The target was an antibiotic biosynthesis monooxygenase from Gammaproteobacteria.

Target sequence: MAKVVLKGHIIIPKTNRQVILDELKKHIDLTRQESGCLIFQITQDNSDADKFWVYEEFVNKEAFDLHQARVHLSDWGRVSCGVQRYYEPLIVVD

Starting antibody Fv, with each chain numbered sequentially: VH: QVQLVQSGAEVKKPGASVKVSCKAFGYNFTKGLMHWVRQAPGQGLEWVGWILASSGFARYAQKFQGRVTMTRDTSISTAYMELSRLRSDDTAVYYCARHSPRPGGAFPSWGQGTMVTVSS VL: DIQMTQSPSSVSASVGDRVTIACQASQYGSNNLNWYQQRPGKAPQLLIYATSNLHSGVPSRFSGSGSGTDFTLTINSLQPEDFATYYCQQLYDLRFTFGGGTKLEIK

Computed backbone of the complex, before any changes:
């Protein structure tokens, strides 16, 4: 019922960056195929090559939790353990 | 070193409920899934479900839907599995297991098991 | 749900033998098939993950292979400590399924 929004940024380290970016492409594609995913955007910052802005929308909290479970079981979850994540609190939109 | 320590053996009558605990050590409990797997005497392994430790969201095998509830307490790094309306064929060892951050969704760490006996 | 069929259900073999255990999925799922060893009275222990990768500390005489719906675990040069029951397990659509198990007895 209530849409959820996750936003913030991540820091992708120079070490192993290309492997992480290759898996990120797959992760974005798979996430956009989830029926509960409305928006999934990851965009490199214009000034800081290490920094990527994150904006995600899901139809409800259950869809977001299913996505988070999939991430923990995915190749993205595996290769991105060195990625630092800086997110705002999850936003619930009626 | 990852360690999962479960609550002790339980003896229950049909129709009762049981709640098994699994305390996690050696990793960030809120990072990932905790699984429950059971094994009846002389039989194979049967997946019961998982709980996402960060949110408390859980998914159960269809066989257990409506009778099992998985919860957790992040302040003490403990997962719980409650099974209701017990029957004699629920007699089994119940294991908690941590999923792997490696590919394949494997379970590299298991609790010691909790024997639940359901008898007349 | 995907059903996992293991064969044989039991096997007797001698030290030094090569043993092959098969696991078949009822439908195509993924190459995310894992193998566990369980000794009597003990919790299962991870042996192979993601079809062919040995878990840390697992001897090289163990190997896994397969794809699609057909997977195998092979033990080369069987040792006395390999007496155990072996389970395959697959992940599909955030659900997990174990095979029925194969009991390995050493003569």
């Amino acid at each position: 019922m209530a849409k959820v929004v996750l936003k913030g940024h991540i820091i992708i380290p120079k070490t192993n960056r290309q492997v992480i970016l290759d898996e990120l492409k797959k992760h974005i594609d798979l996430t956009r195929q989830e029926s509960g995913c409305l928006i999934f955007q990851i965009t490199q910052d214009n000034s800081d090559a290490d920094k990527f802005w994150v904006y995600e929308e899901f139809v409800n909290k259950e869809a977001f939790d299913l996505h988070q479970a999939r991430v923990h079981l995915s190749d993205w979850g595996r290769v991105s353990c060195g990625v630092q994540r800086y997110y705002e609190p999850l936003i619930v939109v009626d | 070193q990852v360690q999962l320590v479960q609550s002790g053996a339980e003896v229950k009558k049909p129709g009762a409920s049981v709640k098994v605990s699994c305390k996690a050590f050696g990793y960030n409990f809120t990072k990932g899934l905790m699984h429950w797997v059971r094994q009846a005497p002389g039989q194979g392994l049967e997946w019961v479900g998982w709980i996402l430790a960060s949110s408390g969201f859980a998914r159960y095998a269809q066989k257990f839907q409506g009778r099992v509830t998985m919860t957790r307490d992040t302040s003490i790094s403990t997962a719980y599995m409650e099974l209701s309306r017990l029957r004699s064929d629920d007699t089994a060892v119940y294991y908690c297991a941590r999923h792997s951050p490696r590919p394949g969704g494997a379970f590299p760490s298991w609790g010691q098991g909790t024997m639940v006996t359901v008898s007349s | 749900d995907i059903q996992m069929t293991q064969s044989p259900s039991s096997v007797s073999a001698s030290v030094g033998d090569r043993v092959t255990i098969a696991c078949q999925a009822s439908q195509y799922g993924s190459n995310n098939l894992n193998w566990y060893q369980q000794r009597p009275g003990k919790a299962p222990q991870l042996l192979i993950y993601a079809t062919s990768n040995l878990h840390s500390g697992v001897p090289s005489r163990f190997s896994g292979s397969g794809s699609g719906t057909d997977f195998t675990l092979t033990i080369n040069s069987l040792q006395p400590e390999d007496f155990a029951t072996y389970y395959c397990q697959q992940l599909y659509d955030l659900r997990f399924t174990f095979g029925g198990g194969t009991k390995l007895e050493i003569k």

All the structures and binding effects described here were computed rather than measured.

## Heavy G32N

The first mutant added an amide side chain in CDR-H1, where heavy G32 only grazed the target's H72. The predicted effect on affinity was detrimental, so the starting design remained the running best. The mutant could not be placed reliably on the target, leaving its contacts unknown. Possibly this spot needed glycine's small size or backbone freedom.

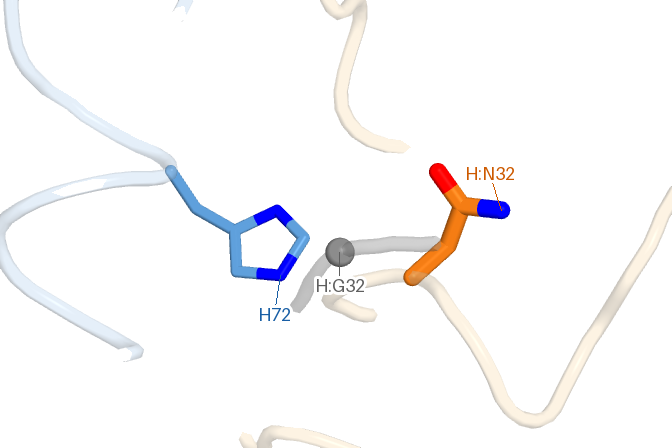
Heavy G32N near target H72, with the old side chain in gray, the new one in orange and the target residue in blue. Only one of the repeated predictions is pictured each time, with dashes for its possible hydrogen bonds; a bond that most other predictions lack is treated as absent in the text.

## Heavy H99I

In CDR-H3, heavy H99 lay against target H72 and L73. Replacing it with isoleucine impaired predicted binding, and the change was dropped. No trustworthy model of the complex emerged, but a branched hydrocarbon may have been a poor substitute for histidine's flat, polar ring.

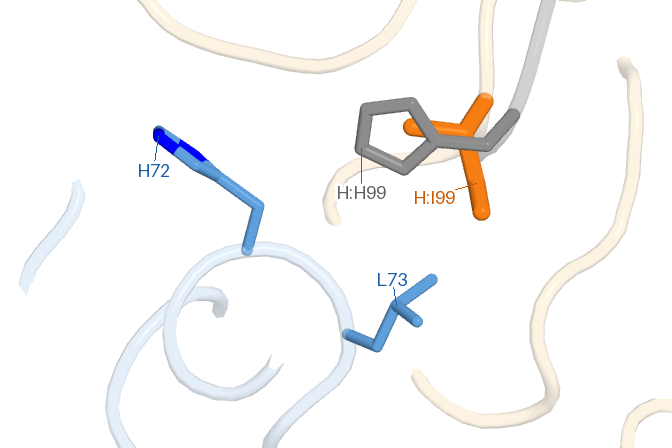
Heavy H99I with target H72 and L73.

## Heavy L33Y

Heavy L33, in CDR-H1, made hydrophobic contact with target A69 and L73. Variant L33Y behaved in the predictions as a severely compromised binder and was set aside. Its position on the target was uncertain. Tyrosine is longer than leucine and ends in a hydroxyl, so it probably suited this nonpolar patch in neither size nor chemistry.

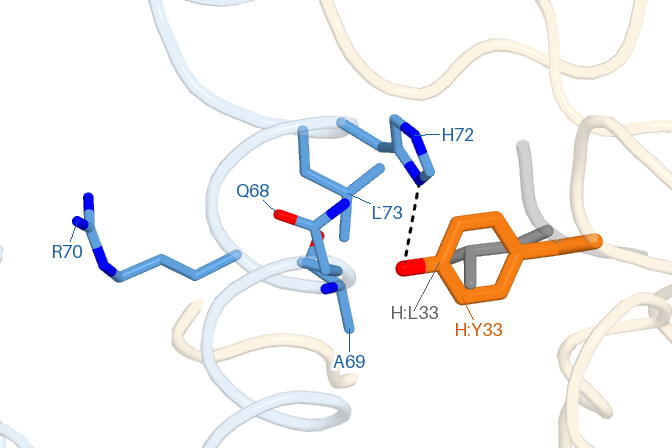
Heavy L33Y beside target Q68, A69, R70, H72 and L73.

## Heavy L52H

This mutant put histidine in CDR-H2, where heavy L52 rested on target D65. The change strongly disfavored modelled binding, and leucine stayed. Histidine might seem a natural partner for aspartate, but there was no dependable structure to show such a pairing. Leucine's fit may have mattered more than the chance of a polar bond.

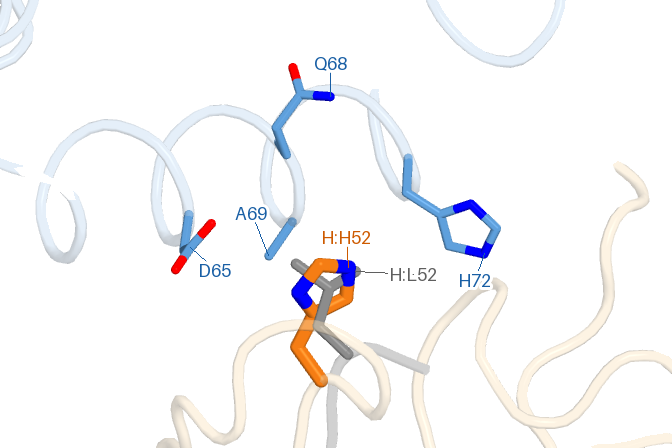
Heavy L52H with target D65, Q68, A69 and H72.

## Heavy L33I

Back in CDR-H1, the leucine touching target A69 and L73 became its isomer, isoleucine. Relative to the running best, heavy L33I seemed to disfavor complex formation in the model, and it was not kept. The new contacts could not be established. Isoleucine branches closer to the backbone, so this result and the tyrosine one together suggested a need for leucine's particular shape.

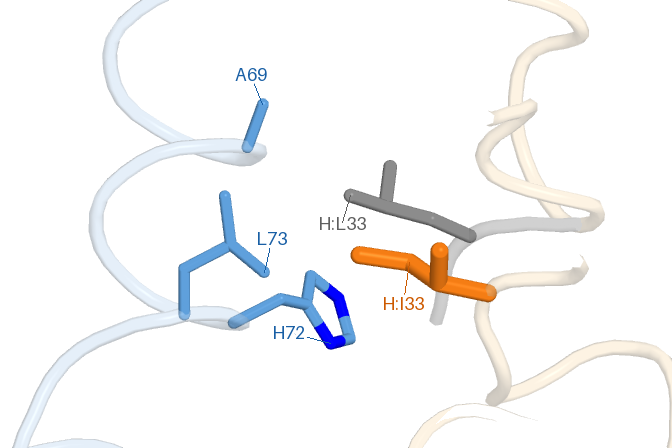
Heavy L33I with target A69, H72 and L73.

## Heavy G105S

Heavy G105, a CDR-H3 residue that brushed target L73, became serine. The call on predicted binding: better, and G105S joined the running best. Serine made the same marginal contact with L73, so the contacts did not explain the gain. One possibility is that replacing a flexible glycine steadied the loop.

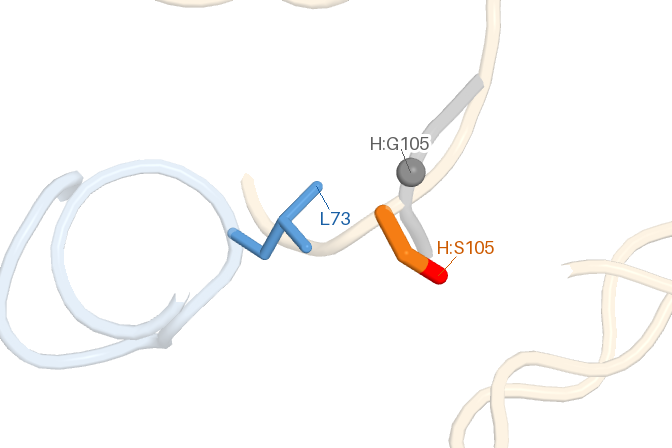
Heavy G105S next to target L73.

## Heavy W50Y

Heavy W50 in CDR-H2 sat against target A69, and this mutant exchanged it for tyrosine. The computed effect on affinity was strongly detrimental, so tryptophan was retained. The model gave no reliable arrangement for the complex. Alanine offers only a methyl group, and the broad indole may have filled the space around it in a way that a single ring could not.

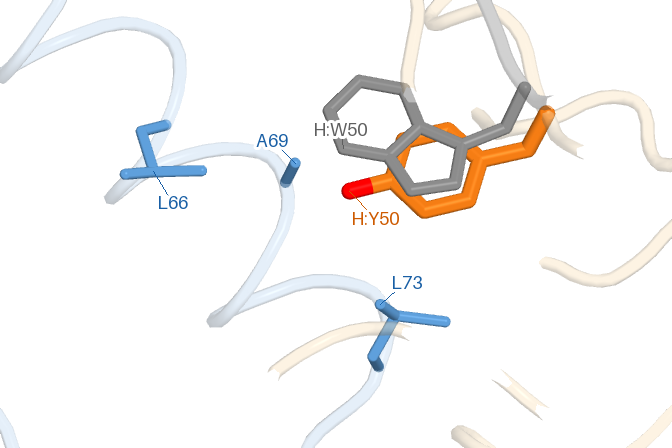
Heavy W50Y with target L66, A69 and L73.

## Heavy G104R

Arginine replaced heavy G104, which skimmed target H72, L73 and R78 from CDR-H3. The change impaired predicted binding and was left behind, though its contacts were worth a look. The arginine formed a salt bridge with target D75 and leaned on target R78, bringing like charges close together. That repulsion, or the loss of a small and flexible residue, may have outweighed the bridge.

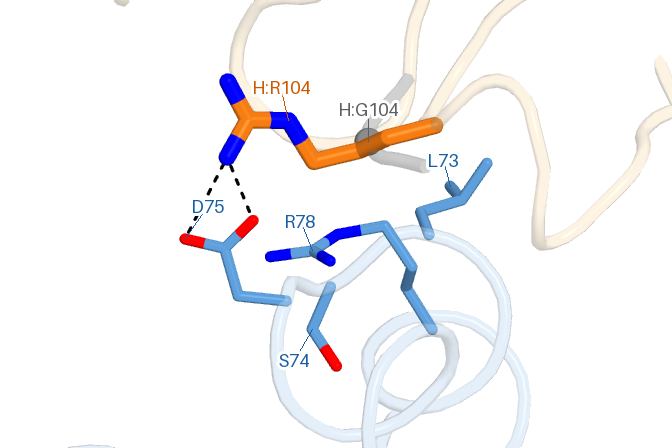
Heavy G104R with target L73, S74, D75 and R78.

## Heavy P103L

One position earlier in CDR-H3, heavy P103 pressed against target R78. Variant P103L behaved as an improved binder in the calculations and was carried forward with G105S. Leucine itself hardly reached R78, but its neighbor, heavy R102, gained contact with target C81. Removing proline's backbone constraint may have let the loop settle differently.

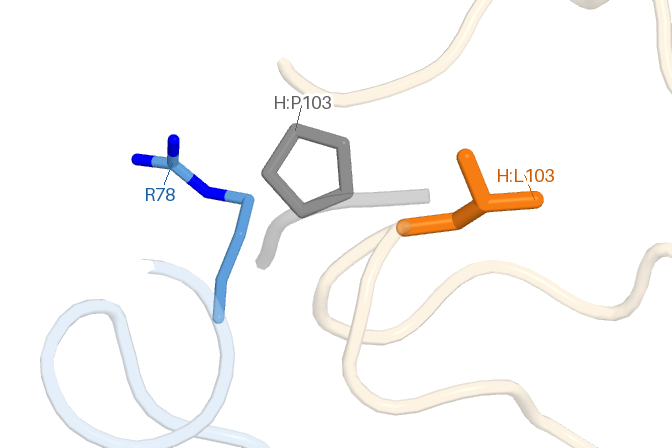
Heavy P103L beside target R78.

## Heavy F57Y

This change added a hydroxyl to heavy F57, the CDR-H2 ring lying across target E62, D65 and L66. It had an essentially neutral influence on predicted binding and was not adopted. Tyrosine kept the same partners, while light L94 regained a contact with target L66 seen in the starting design. The aromatic ring common to both residues probably did the useful work.

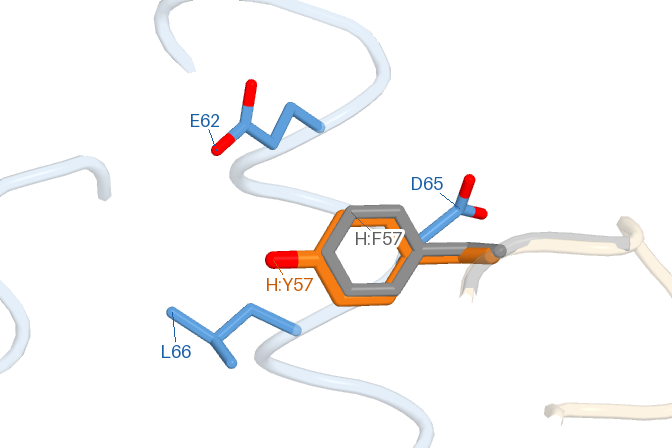
Heavy F57Y with target E62, D65 and L66.

## Heavy S54E

Heavy S54 in CDR-H2, which had no consistent contact with the target, became glutamate. Relative to the running best, S54E seemed to leave modelled complex formation about the same, so serine stayed. The glutamate did form a hydrogen bond with target H72. The cost of immobilizing a charged side chain and partly stripping its water may have cancelled the benefit.

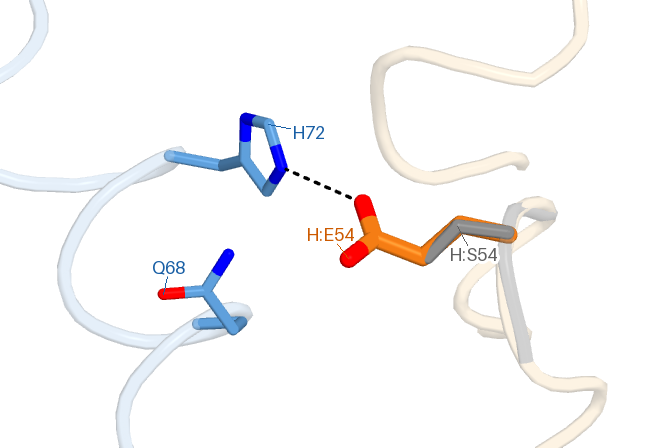
Heavy S54E near target Q68 and H72.

## Heavy G104R alongside P103L

Heavy G104R came up again, now with leucine next door at heavy position 103. The glycine still made only glancing contact with target H72, L73 and R78. The computed call: worse, and the running best stood. Arginine again bridged to target D75 and lay against R78, while heavy L52 lost its contact with target D65. Accommodating so much bulk in place of glycine may have disturbed the fit elsewhere.

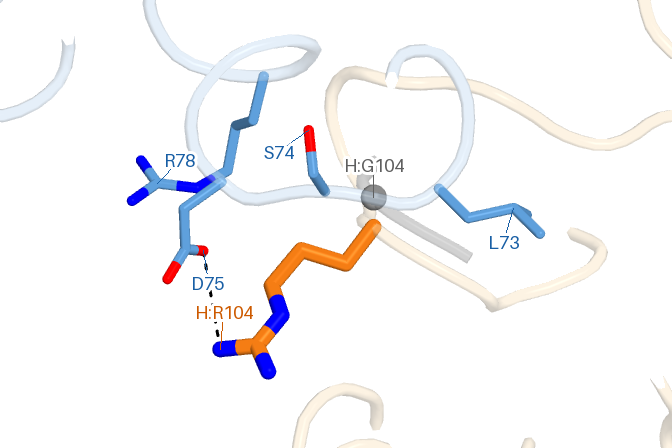
Heavy G104R beside target L73, S74, D75 and R78.

## Light L91I

In CDR-L3, light L91 nestled against target L73, and this mutant made it isoleucine. The expected effect on affinity was detrimental, so the change was discarded. Isoleucine still contacted L73, leaving no obvious cause for the loss. Moving the branch point may have made the fit less snug.

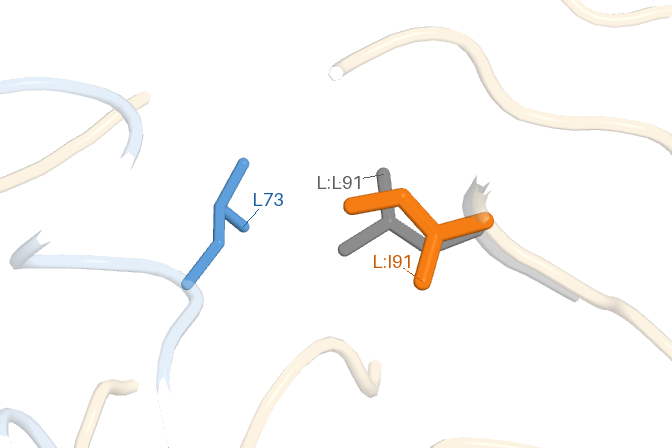
Light L91I next to target L73.

## Heavy H99L

In the running best, heavy H99 touched target H72 and L73 and also hydrogen-bonded to the backbone of H72. Changing it to leucine impaired modelled binding, and the mutant went no further. Leucine held on to L73 but lost both interactions with H72. Like isoleucine, it has no side-chain group for hydrogen bonding, which plausibly accounted for both results.

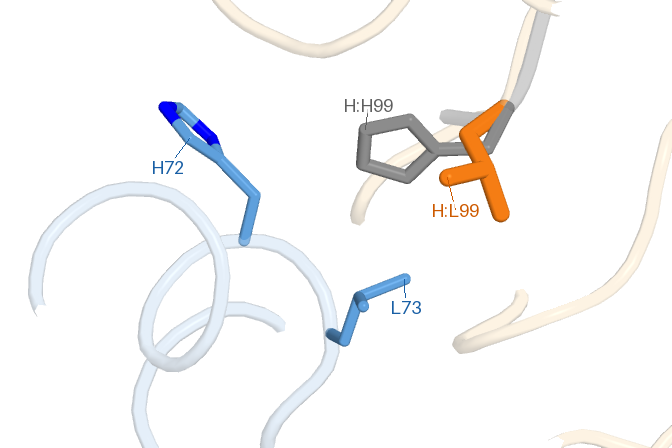
Heavy H99L with target H72 and L73.

## Heavy P101E

Glutamate replaced heavy P101, a CDR-H3 residue in faint contact with target H72, G77, R78 and C81. The variant was predicted to be a much weaker binder and was rejected. With no well-defined complex to inspect, the cause remained open. This proline may have held the loop in shape, or the site may have been too enclosed for a charge.

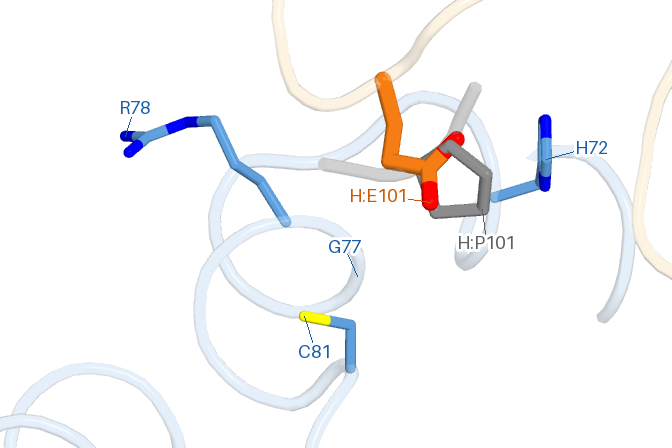
Heavy P101E with target H72, G77, R78 and C81.

## Heavy H99N

Asparagine took the place of heavy H99, which contacted target H72 and L73 and bonded to the H72 backbone. This change within CDR-H3 favored predicted binding and entered the running best. Asparagine preserved the hydrogen bond and the L73 contact, although it no longer packed against H72. Since leucine had lost the bond as well, the likely lesson was that the bond mattered and a smaller polar side chain supplied it more comfortably.

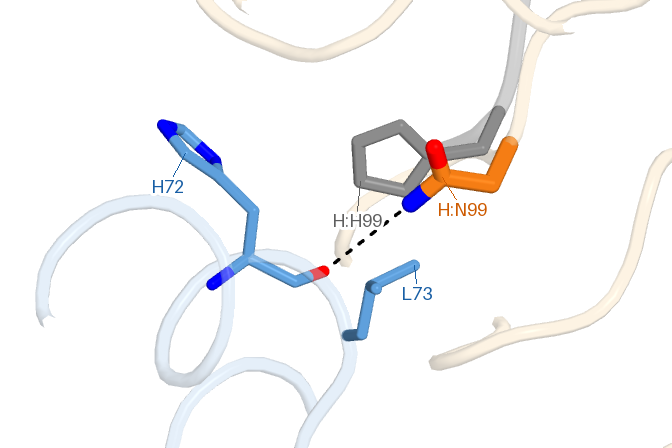
Heavy H99N with target H72 and L73.

## What the predictions favored

The best design overall carried heavy H99N/P103L/G105S, all in CDR-H3. It was predicted to bind far better than the starting design, with a confidently modelled interface.

Final sequence: VH: QVQLVQSGAEVKKPGASVKVSCKAFGYNFTKGLMHWVRQAPGQGLEWVGWILASSGFARYAQKFQGRVTMTRDTSISTAYMELSRLRSDDTAVYYCARNSPRLGSAFPSWGQGTMVTVSS VL: DIQMTQSPSSVSASVGDRVTIACQASQYGSNNLNWYQQRPGKAPQLLIYATSNLHSGVPSRFSGSGSGTDFTLTINSLQPEDFATYYCQQLYDLRFTFGGGTKLEIK

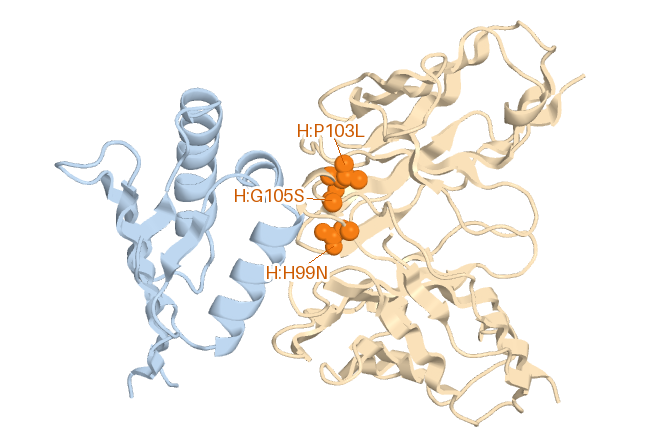
The whole final complex, with the target in pale blue, the binder in pale orange and the side chains of heavy H99N/P103L/G105S as orange spheres.

The predictions favored closely fitted hydrophobic side chains along the target's helical surface. Heavy L33, light L91 and light F96 gathered around target L73, while heavy L33 and W50 covered target A69. Heavy L52 met target D65, and heavy F57 spanned target E62, D65 and L66, where tyrosine served about as well. Other contacts came from positions that were never varied: heavy S55 hydrogen-bonded to target D65, and light L94, light Y49 and heavy R102 lay against target R70, R78 and C81, respectively.

In CDR-H3, the models preferred a compact polar residue at heavy 99 that could bond to the target's H72 backbone, along with leucine at heavy 103 and serine at heavy 105. They disfavored aliphatic side chains at heavy 99, glutamate for heavy P101, and arginine for heavy G104 despite its salt bridge. Elsewhere, they argued for keeping heavy G32 small, heavy W50 broad, and leucine at heavy 33, heavy 52 and light 91. At heavy 33 and light 91, even isoleucine was different enough to weaken predicted binding.